Side-chain preferences of a minibinder against a bacterial metal-sensitive regulator

A lone phenylalanine marked the binding site on the target, a bacterial metal-sensitive transcriptional regulator, where it lay among helical leucines and charged side chains. A 71-residue minibinder was edited against this surface. All structures and binding outcomes described here were computed predictions, not measurements.

Target sequence: MPDAIPDPLPSAPATSSRDSDARIVARLRSVEGHVRGVQRMVEEGAYCVEVVHQIDAVQKALGKVSALLLDRHLRHCATAAIRGDDPAERERVLGELLDVFEAGRR

Starting binder: DEPSRDEILFSIYAEIAEYARRGDYPKARRLAELILFIAEGIEDPSPEMRESLRRIRDLKRRVDEADAAAR

Predicted structure:
């Protein structure tokens, strides 16, 4: 078999990483509730302009979640690349980060 | 023990400038756009961070101008 499924990672995350995940999940739960609220507005015949304003707010909230995740990933990658002082590794890490960023914008 | 955000921004500025010196304007622009996107999600940036971001915006403008001139 050419592909083996790796075992799940054991729980040994960095303390600040777990706190960051909790904040991100809390923001996502808030967005989930916000979207359900917008759904109810449409079902009740709310004014189109008000619904669009709420959709814009949801999009901005998700943008902040994306920015937080990219910031965390950048800090993690920069730690390895900066502290290692390897130009080739730095270029590879930055390229990967750019690929993720651009994929999320589609 | 992690690098500070200011240390990261300084390092990224240097990388953007390096891509521009090599003539890889698209990559220089994309890296600048990424950093500015991340920074816009930051609440209450320090004066030092605001200055660093201003420098990155200025560098991006020059990169965009150089890219346009090269076409």
């Amino acid at each position: 078999m050419p592909d083996a499924i790796p075992d799940p990672l054991p729980s040994a995350p960095a303390t600040s990483s777990r706190d960051s995940d909790a904040r991100i999940v809390a923001r996502l739960r808030s967005v989930e509730g916000h979207v359900r609220g917008v759904q109810r507005m449409v079902e009740e015949g709310a004014y189109c302009v008000e619904v669009v304003h709420q959709i814009d707010a949801v999009q901005k909230a998700l943008g902040k979640v994306s920015a937080l995740l990219l910031d965390r990933h950048l800090r993690h990658c920069a730690t390895a690349a900066i502290r290692g002082d390897d130009p080739a590794e730095r270029e590879r890490v930055l390229g990967e980060l750019l690929d993720v960023f651009e994929a999320g914008r589609r | 023990d992690e690098p500070s955000r200011d240390e990261i921004l300084f390092s990224i500025y240097a990388e953007i400038a390096e891509y521009a010196r090599r003539g890889d304007y698209p990559k220089a622009r994309r890296l600048a756009e990424l950093i500015l996107f991340i920074a816009e999600g930051i609440e209450d940036p320090s004066p030092e961070m605001r200055e660093s971001l201003r420098r990155i915006r200025d560098l991006k403008r020059r990169v965009d101008e150089a890219d346009a001139a090269a076409r």

Each variant was compared with the reference, the best design up to that point, and only those that replaced it passed on their edits. Edits always denote binder residues.

The first variant was R22Y/F37L. Binder R22 had formed a salt bridge with target E91, while F37, on the binder's second helix, lay against target S66, A67, L70 and F101. Modeling suggested that the binder lost affinity. No reliable pose emerged, so either the missing charge or the missing ring could have been responsible.

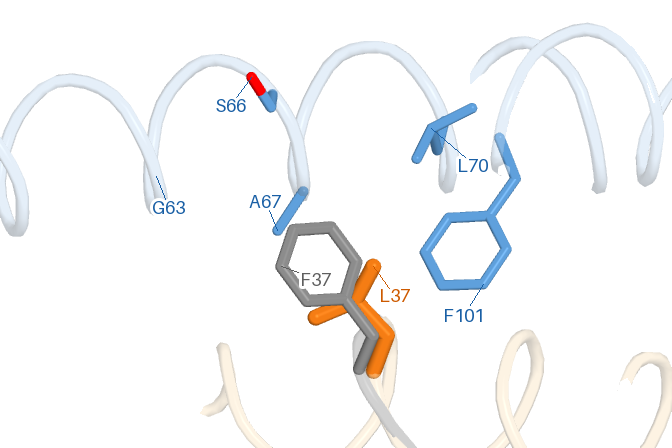
F37L overlaid on the earlier pose near target A67, L70 and F101, with the old side chain gray, the new one orange and target residues blue. In every panel, a dashed line is a polar contact in that particular model; the text goes by what most predictions agree on, which may be fewer bonds.

P3M/S11E altered an N-terminal loop proline resting on target T79 and R83, and a first-helix serine touching target I82. The predicted change was neutral. Binder M3 reached target I82 and made a backbone hydrogen bond to target T79, while binder E11 kept the serine's contact. The added contacts brought no evident benefit.

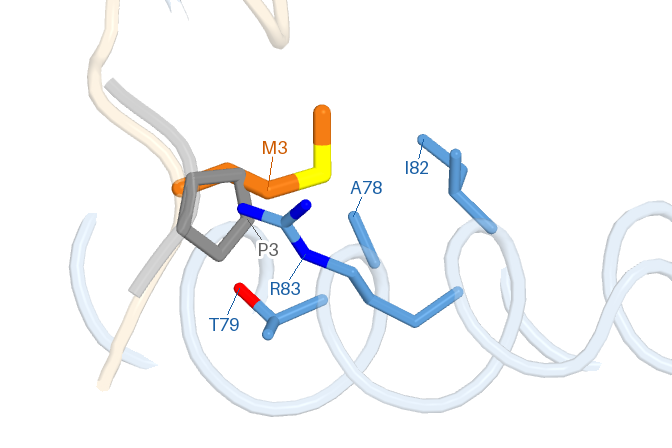
P3M beside target T79, I82 and R83, with the old binder overlaid on the new pose.

P3M/E7A combined the same loop edit with removal of a first-helix glutamate that grazed target R83. The computed verdict was again a draw. With no dependable pose, the result could not be traced to contacts.

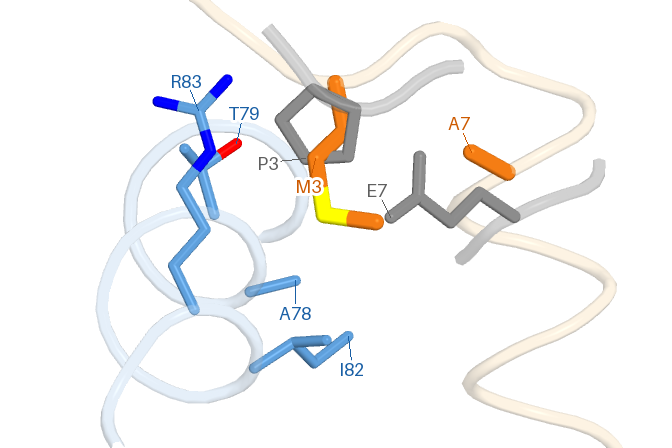
P3M/E7A near target T79, I82 and R83.

Y19L/I35L replaced a first-helix tyrosine lying on target E91 and a second-helix isoleucine that brushed target L74. With both in place, the binder appeared to match the reference in predicted affinity. Its placement was uncertain, but neither original side chain seemed indispensable.

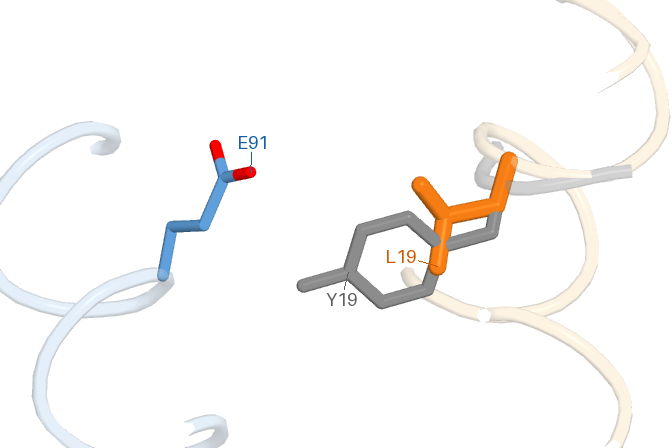
Y19L overlaid on the earlier pose beside target E91.

P3M/I8L paired the loop edit with a change in the first helix, where I8 had contacted target L74, R75 and I82. Modeling indicated a gain in affinity, and this variant became the reference. Binder M3 spread across target R75, T79, I82 and R83, while binder L8 retained target L74 and R75. Since P3M had appeared in two neutral variants, the leucine or the combination probably mattered, perhaps by letting methionine take over the packing on target I82.

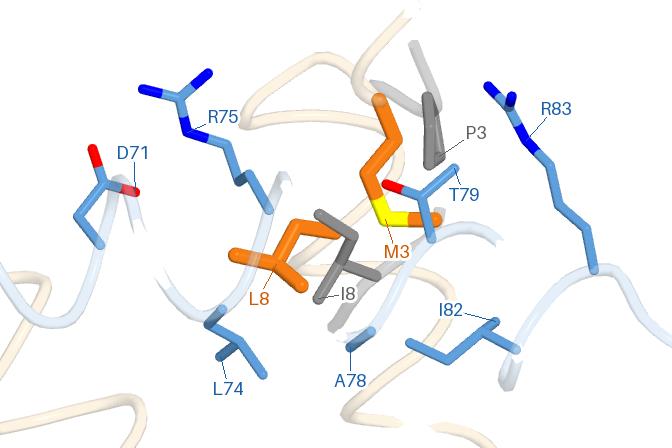
P3M/I8L among target L74, R75, T79, I82 and R83.

M3R/L34K put positive charges in place of that methionine and a second-helix leucine seated on target L98 and F101. The prediction was a large setback, without a credible pose. Lysine would be costly to bury on a nonpolar patch, and arginine might be repelled by target R75 and R83.

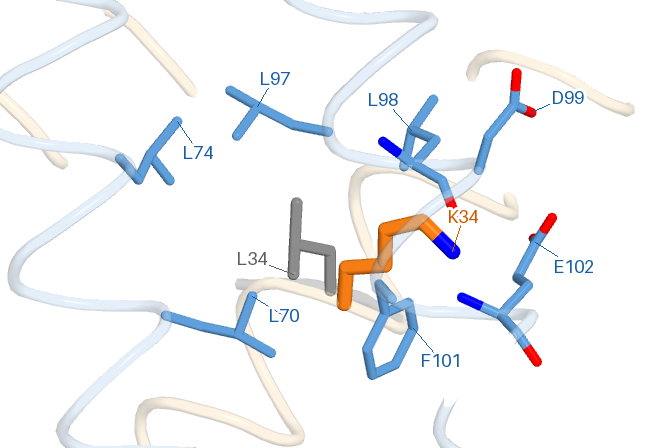
L34K overlaid on the earlier pose near target L98 and F101.

R22L/I38L removed the binder's salt bridge to target E91 and altered a second-helix residue touching target L70 and D71. The calculation returned a loss. Binder L22 found no stable partner, although binder L38 added target L74 to its contacts. Both variants lacking binder R22 had thus fallen behind, consistent with a useful salt bridge, though neither isolated it.

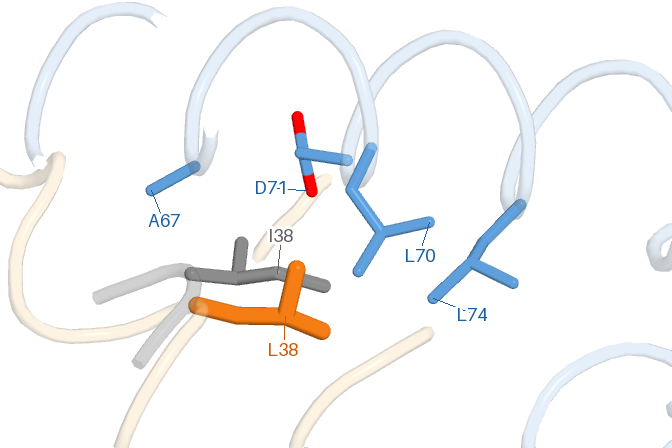
I38L beside target L70, D71 and L74.

L8R/S11L changed the leucine on target L74 and R75 and the serine that now only skimmed target I82. The binder was predicted to fall far short of the reference and could not be placed reliably. Arginine at binder position 8 plausibly traded nonpolar packing for repulsion from target R75.

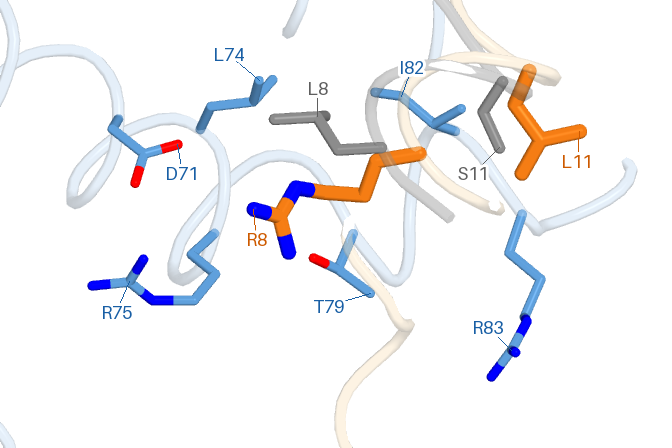
L8R/S11L near target L74, R75 and I82.

S11V/L31R changed the same serine and a second-helix leucine in light contact with target L94 and L98. The modeled binder lost affinity. Binder V11 packed against target I82 and binder R31 against target L98, but binder E15 lost its contact with target L94. A charge beside these leucines may have outweighed any benefit from valine.

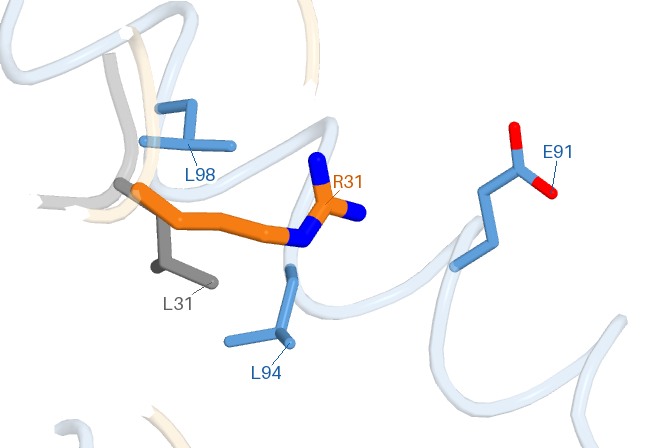
L31R near target E91, L94 and L98.

E2P/I12M replaced a loop glutamate, salt-bridged to target R75 and hydrogen-bonded to target H76, and a first-helix isoleucine that scarcely reached target I82 and L94. The predicted result was an improvement, and the pair entered the reference. Binder P2 rested on target R75 and H76, and binder M12 packed on target I82 and L94. A stiffer loop or the longer reach of methionine may have more than repaid the lost polar bonds.

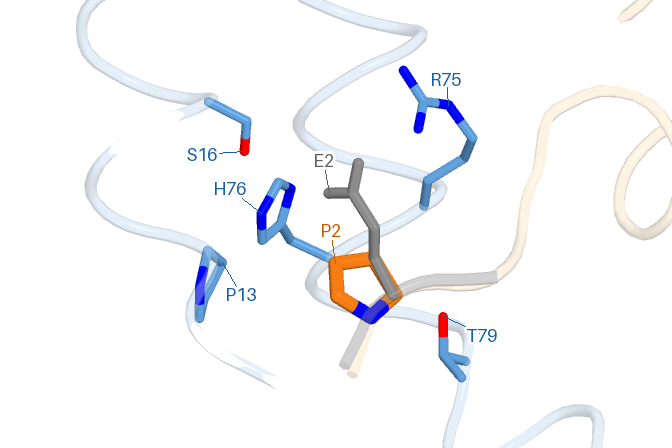
E2P beside target R75, H76 and T79.

E7D/E40R shortened a glutamate now salt-bridged to target R83 and reversed a second-helix charge that grazed target K64. The computed verdict was unfavorable. Binder D7 barely reached the arginine, and binder R40 made only glancing contacts with target G63, K64 and A67. The broken bridge and the new charge near a lysine were both plausible causes.

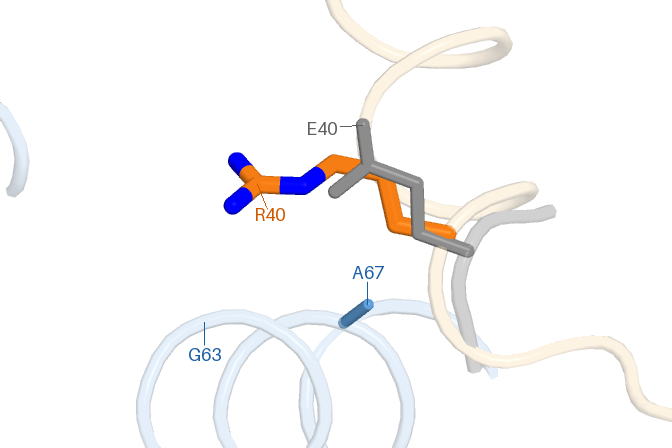
E40R near target G63 and A67.

P2T/L34I changed the proline on target R75 and H76 and the leucine on target L98 and F101. With these edits, predicted binding fell far below that of the reference, and no pose was trustworthy. Threonine may have loosened the loop, or isoleucine, branched nearer the backbone, may have fitted poorly.

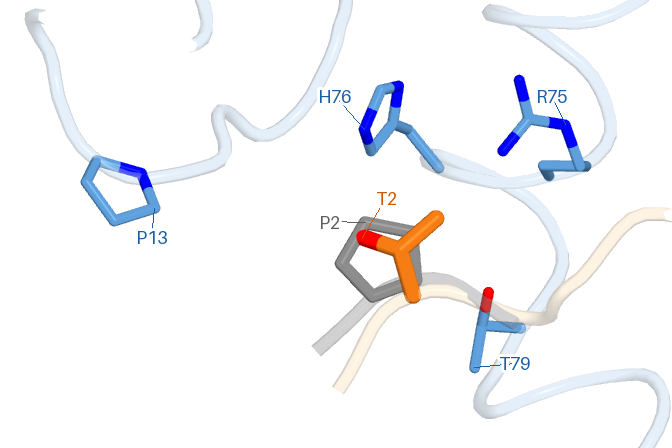
P2T near target R75, H76 and T79.

R5Y/Y19V replaced a first-helix arginine, salt-bridged to target D71 though close to target R23 and R75, and the tyrosine on target E91. Modeling suggested a large loss of affinity. Binder Y5 hydrogen-bonded to target D71, binder V19 had no lasting contact, and binder M3 and M12 each lost some packing. The earlier tolerance of Y19L pointed toward the missing salt bridge, although valine's weak helix preference could also have contributed.

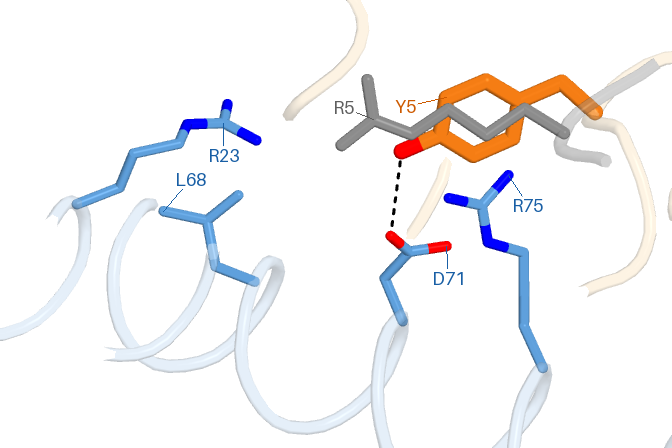
R5Y among target R23, D71 and R75.

F37M/G41A altered the phenylalanine on target S66, A67, L70 and F101 and a second-helix glycine that just met target K64, A67 and L68. The outcome was a severe predicted setback. Binder M37 kept only target A67 and F101, while binder A41 pressed on target K64 and L68. A flexible chain probably covered this patch less well than a broad ring.

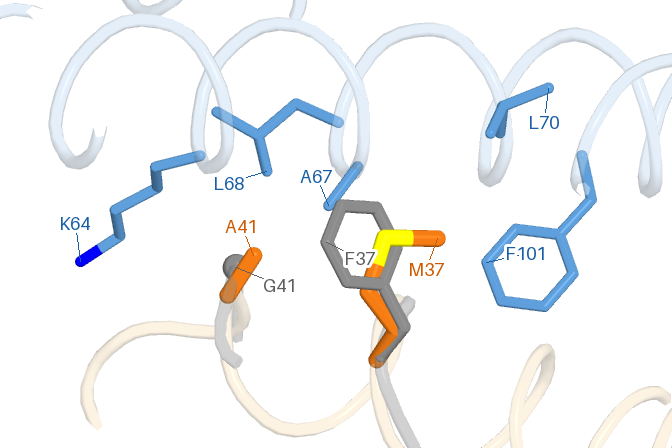
F37M/G41A near target K64, A67, L68, L70 and F101, with the old binder overlaid on the new pose.

M3E/R30H changed the methionine on target R75, T79 and I82 and a second-helix arginine that lay on target L98 and salt-bridged to target D99 and E102. The calculation gave a heavy loss and no convincing pose. Glutamate would cover target I82 poorly, and the shorter, mostly neutral histidine was unlikely to sustain both bridges.

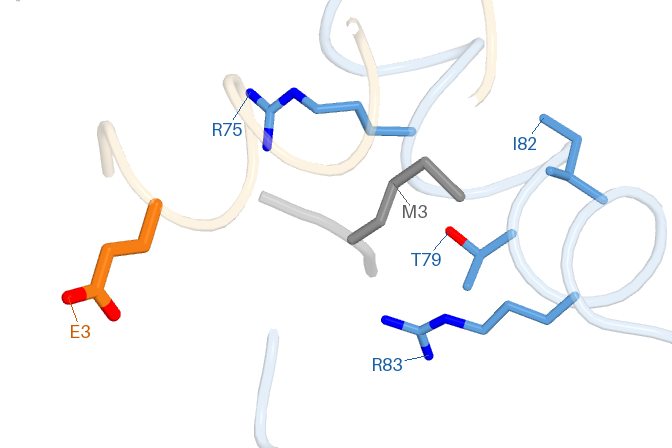
M3E overlaid on the earlier pose near target R75, T79, I82 and R83.

D1G/E15I replaced the terminal aspartate, whose backbone hydrogen-bonded to target R83, and a first-helix glutamate that touched target L94 and salt-bridged to target R90. The edited binder was predicted to outbind the reference and replaced it. Binder G1 preserved the backbone bond, and binder I15 packed on target I82, R90 and L94. This largely nonpolar spot may have suited a hydrocarbon side chain better than a charge.

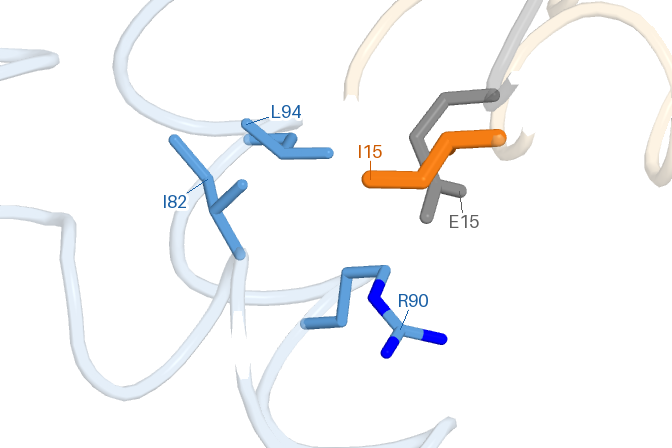
E15I among target I82, R90 and L94.

L31F/E43D enlarged the leucine on target L94 and L98 and shortened a loop glutamate salt-bridged to target R27. Modeled affinity declined. Binder F31 kept both partners, and binder D43 bridged to target K64 as well as R27, so the contacts did not explain the loss.

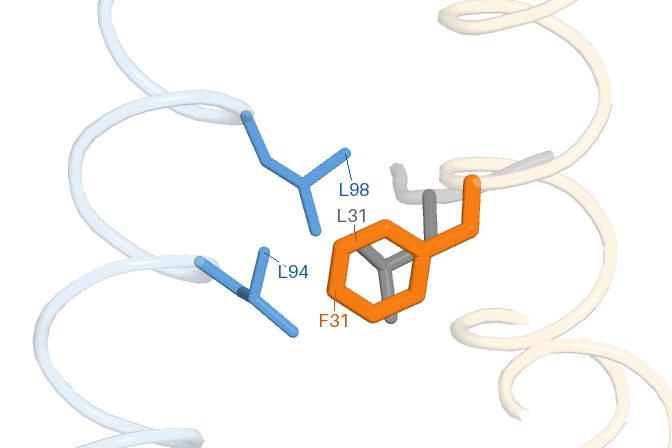
L31F beside target L94 and L98.

P2T/F37P changed the proline on target H76 and the phenylalanine spanning target G63, S66, A67, L70 and F101. The prediction was a major setback, with no well-defined pose. Proline would remove the ring and probably distort the second helix, although P2T had also featured in an earlier large loss.

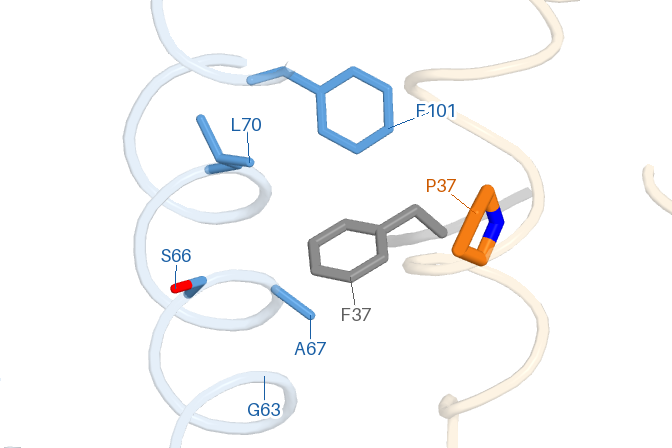
F37P overlaid on the earlier pose near target A67, L70 and F101.

K27M/G41A replaced a second-helix lysine salt-bridged to target E91 and the glycine that brushed target L68. The computed verdict was a gain, and this variant became the reference. Binder M27 lay against target E91 and L98, while binder A41 only grazed target K64 and A67. Methionine may have extended the nonpolar interface, and alanine may have steadied the helix. Its presence here also suggested that G41A was not the main liability in F37M/G41A.

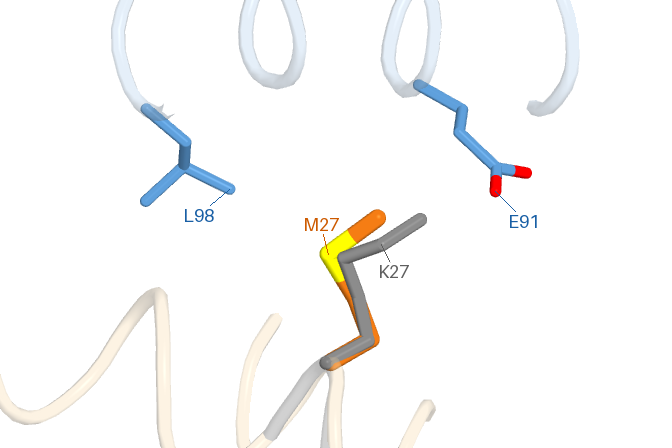
K27M beside target E91 and L98.

This last variant was the best overall. It carried D1G/E2P/P3M/I8L/I12M/E15I/K27M/G41A, had a confidently modeled interface and was predicted to bind far better than the starting design.

Final binder: GPMSRDELLFSMYAIIAEYARRGDYPMARRLAELILFIAEAIEDPSPEMRESLRRIRDLKRRVDEADAAAR

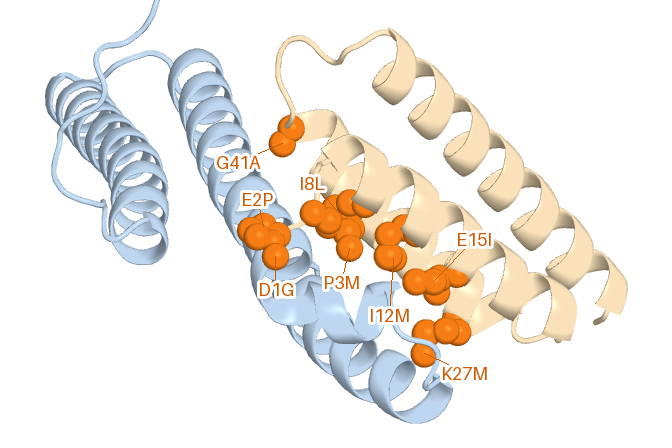
The final complex, with the target pale blue, the binder pale orange and side chains that differ from the start as orange spheres.

Although edits were only tested in pairs, the predictions favored a nonpolar core for this target. On the binder, that meant phenylalanine at 37 against target A67, L70 and F101, leucines at 31 and 34 around target L98, and leucine at 8 against target L74. Methionine at 3 and isoleucine at 15 covered target I82, with proline at 2 beside target H76. Methionines at 12 and 27 also came with gains, though only the latter remained a clear contact in the final model.

Around that core, the predictions favored keeping binder R5 for target D71, binder E7 for target R83 and binder R30 for target D99 and E102, and possibly binder R22. They disfavored variants that put charges at binder positions 3, 8, 31 or 34, removed the ring at 37 or replaced the proline at 2 with threonine. Salt bridges at binder positions 2, 15 and 27, by contrast, proved expendable in the models, where each gave way to a nonpolar side chain that packed on the target.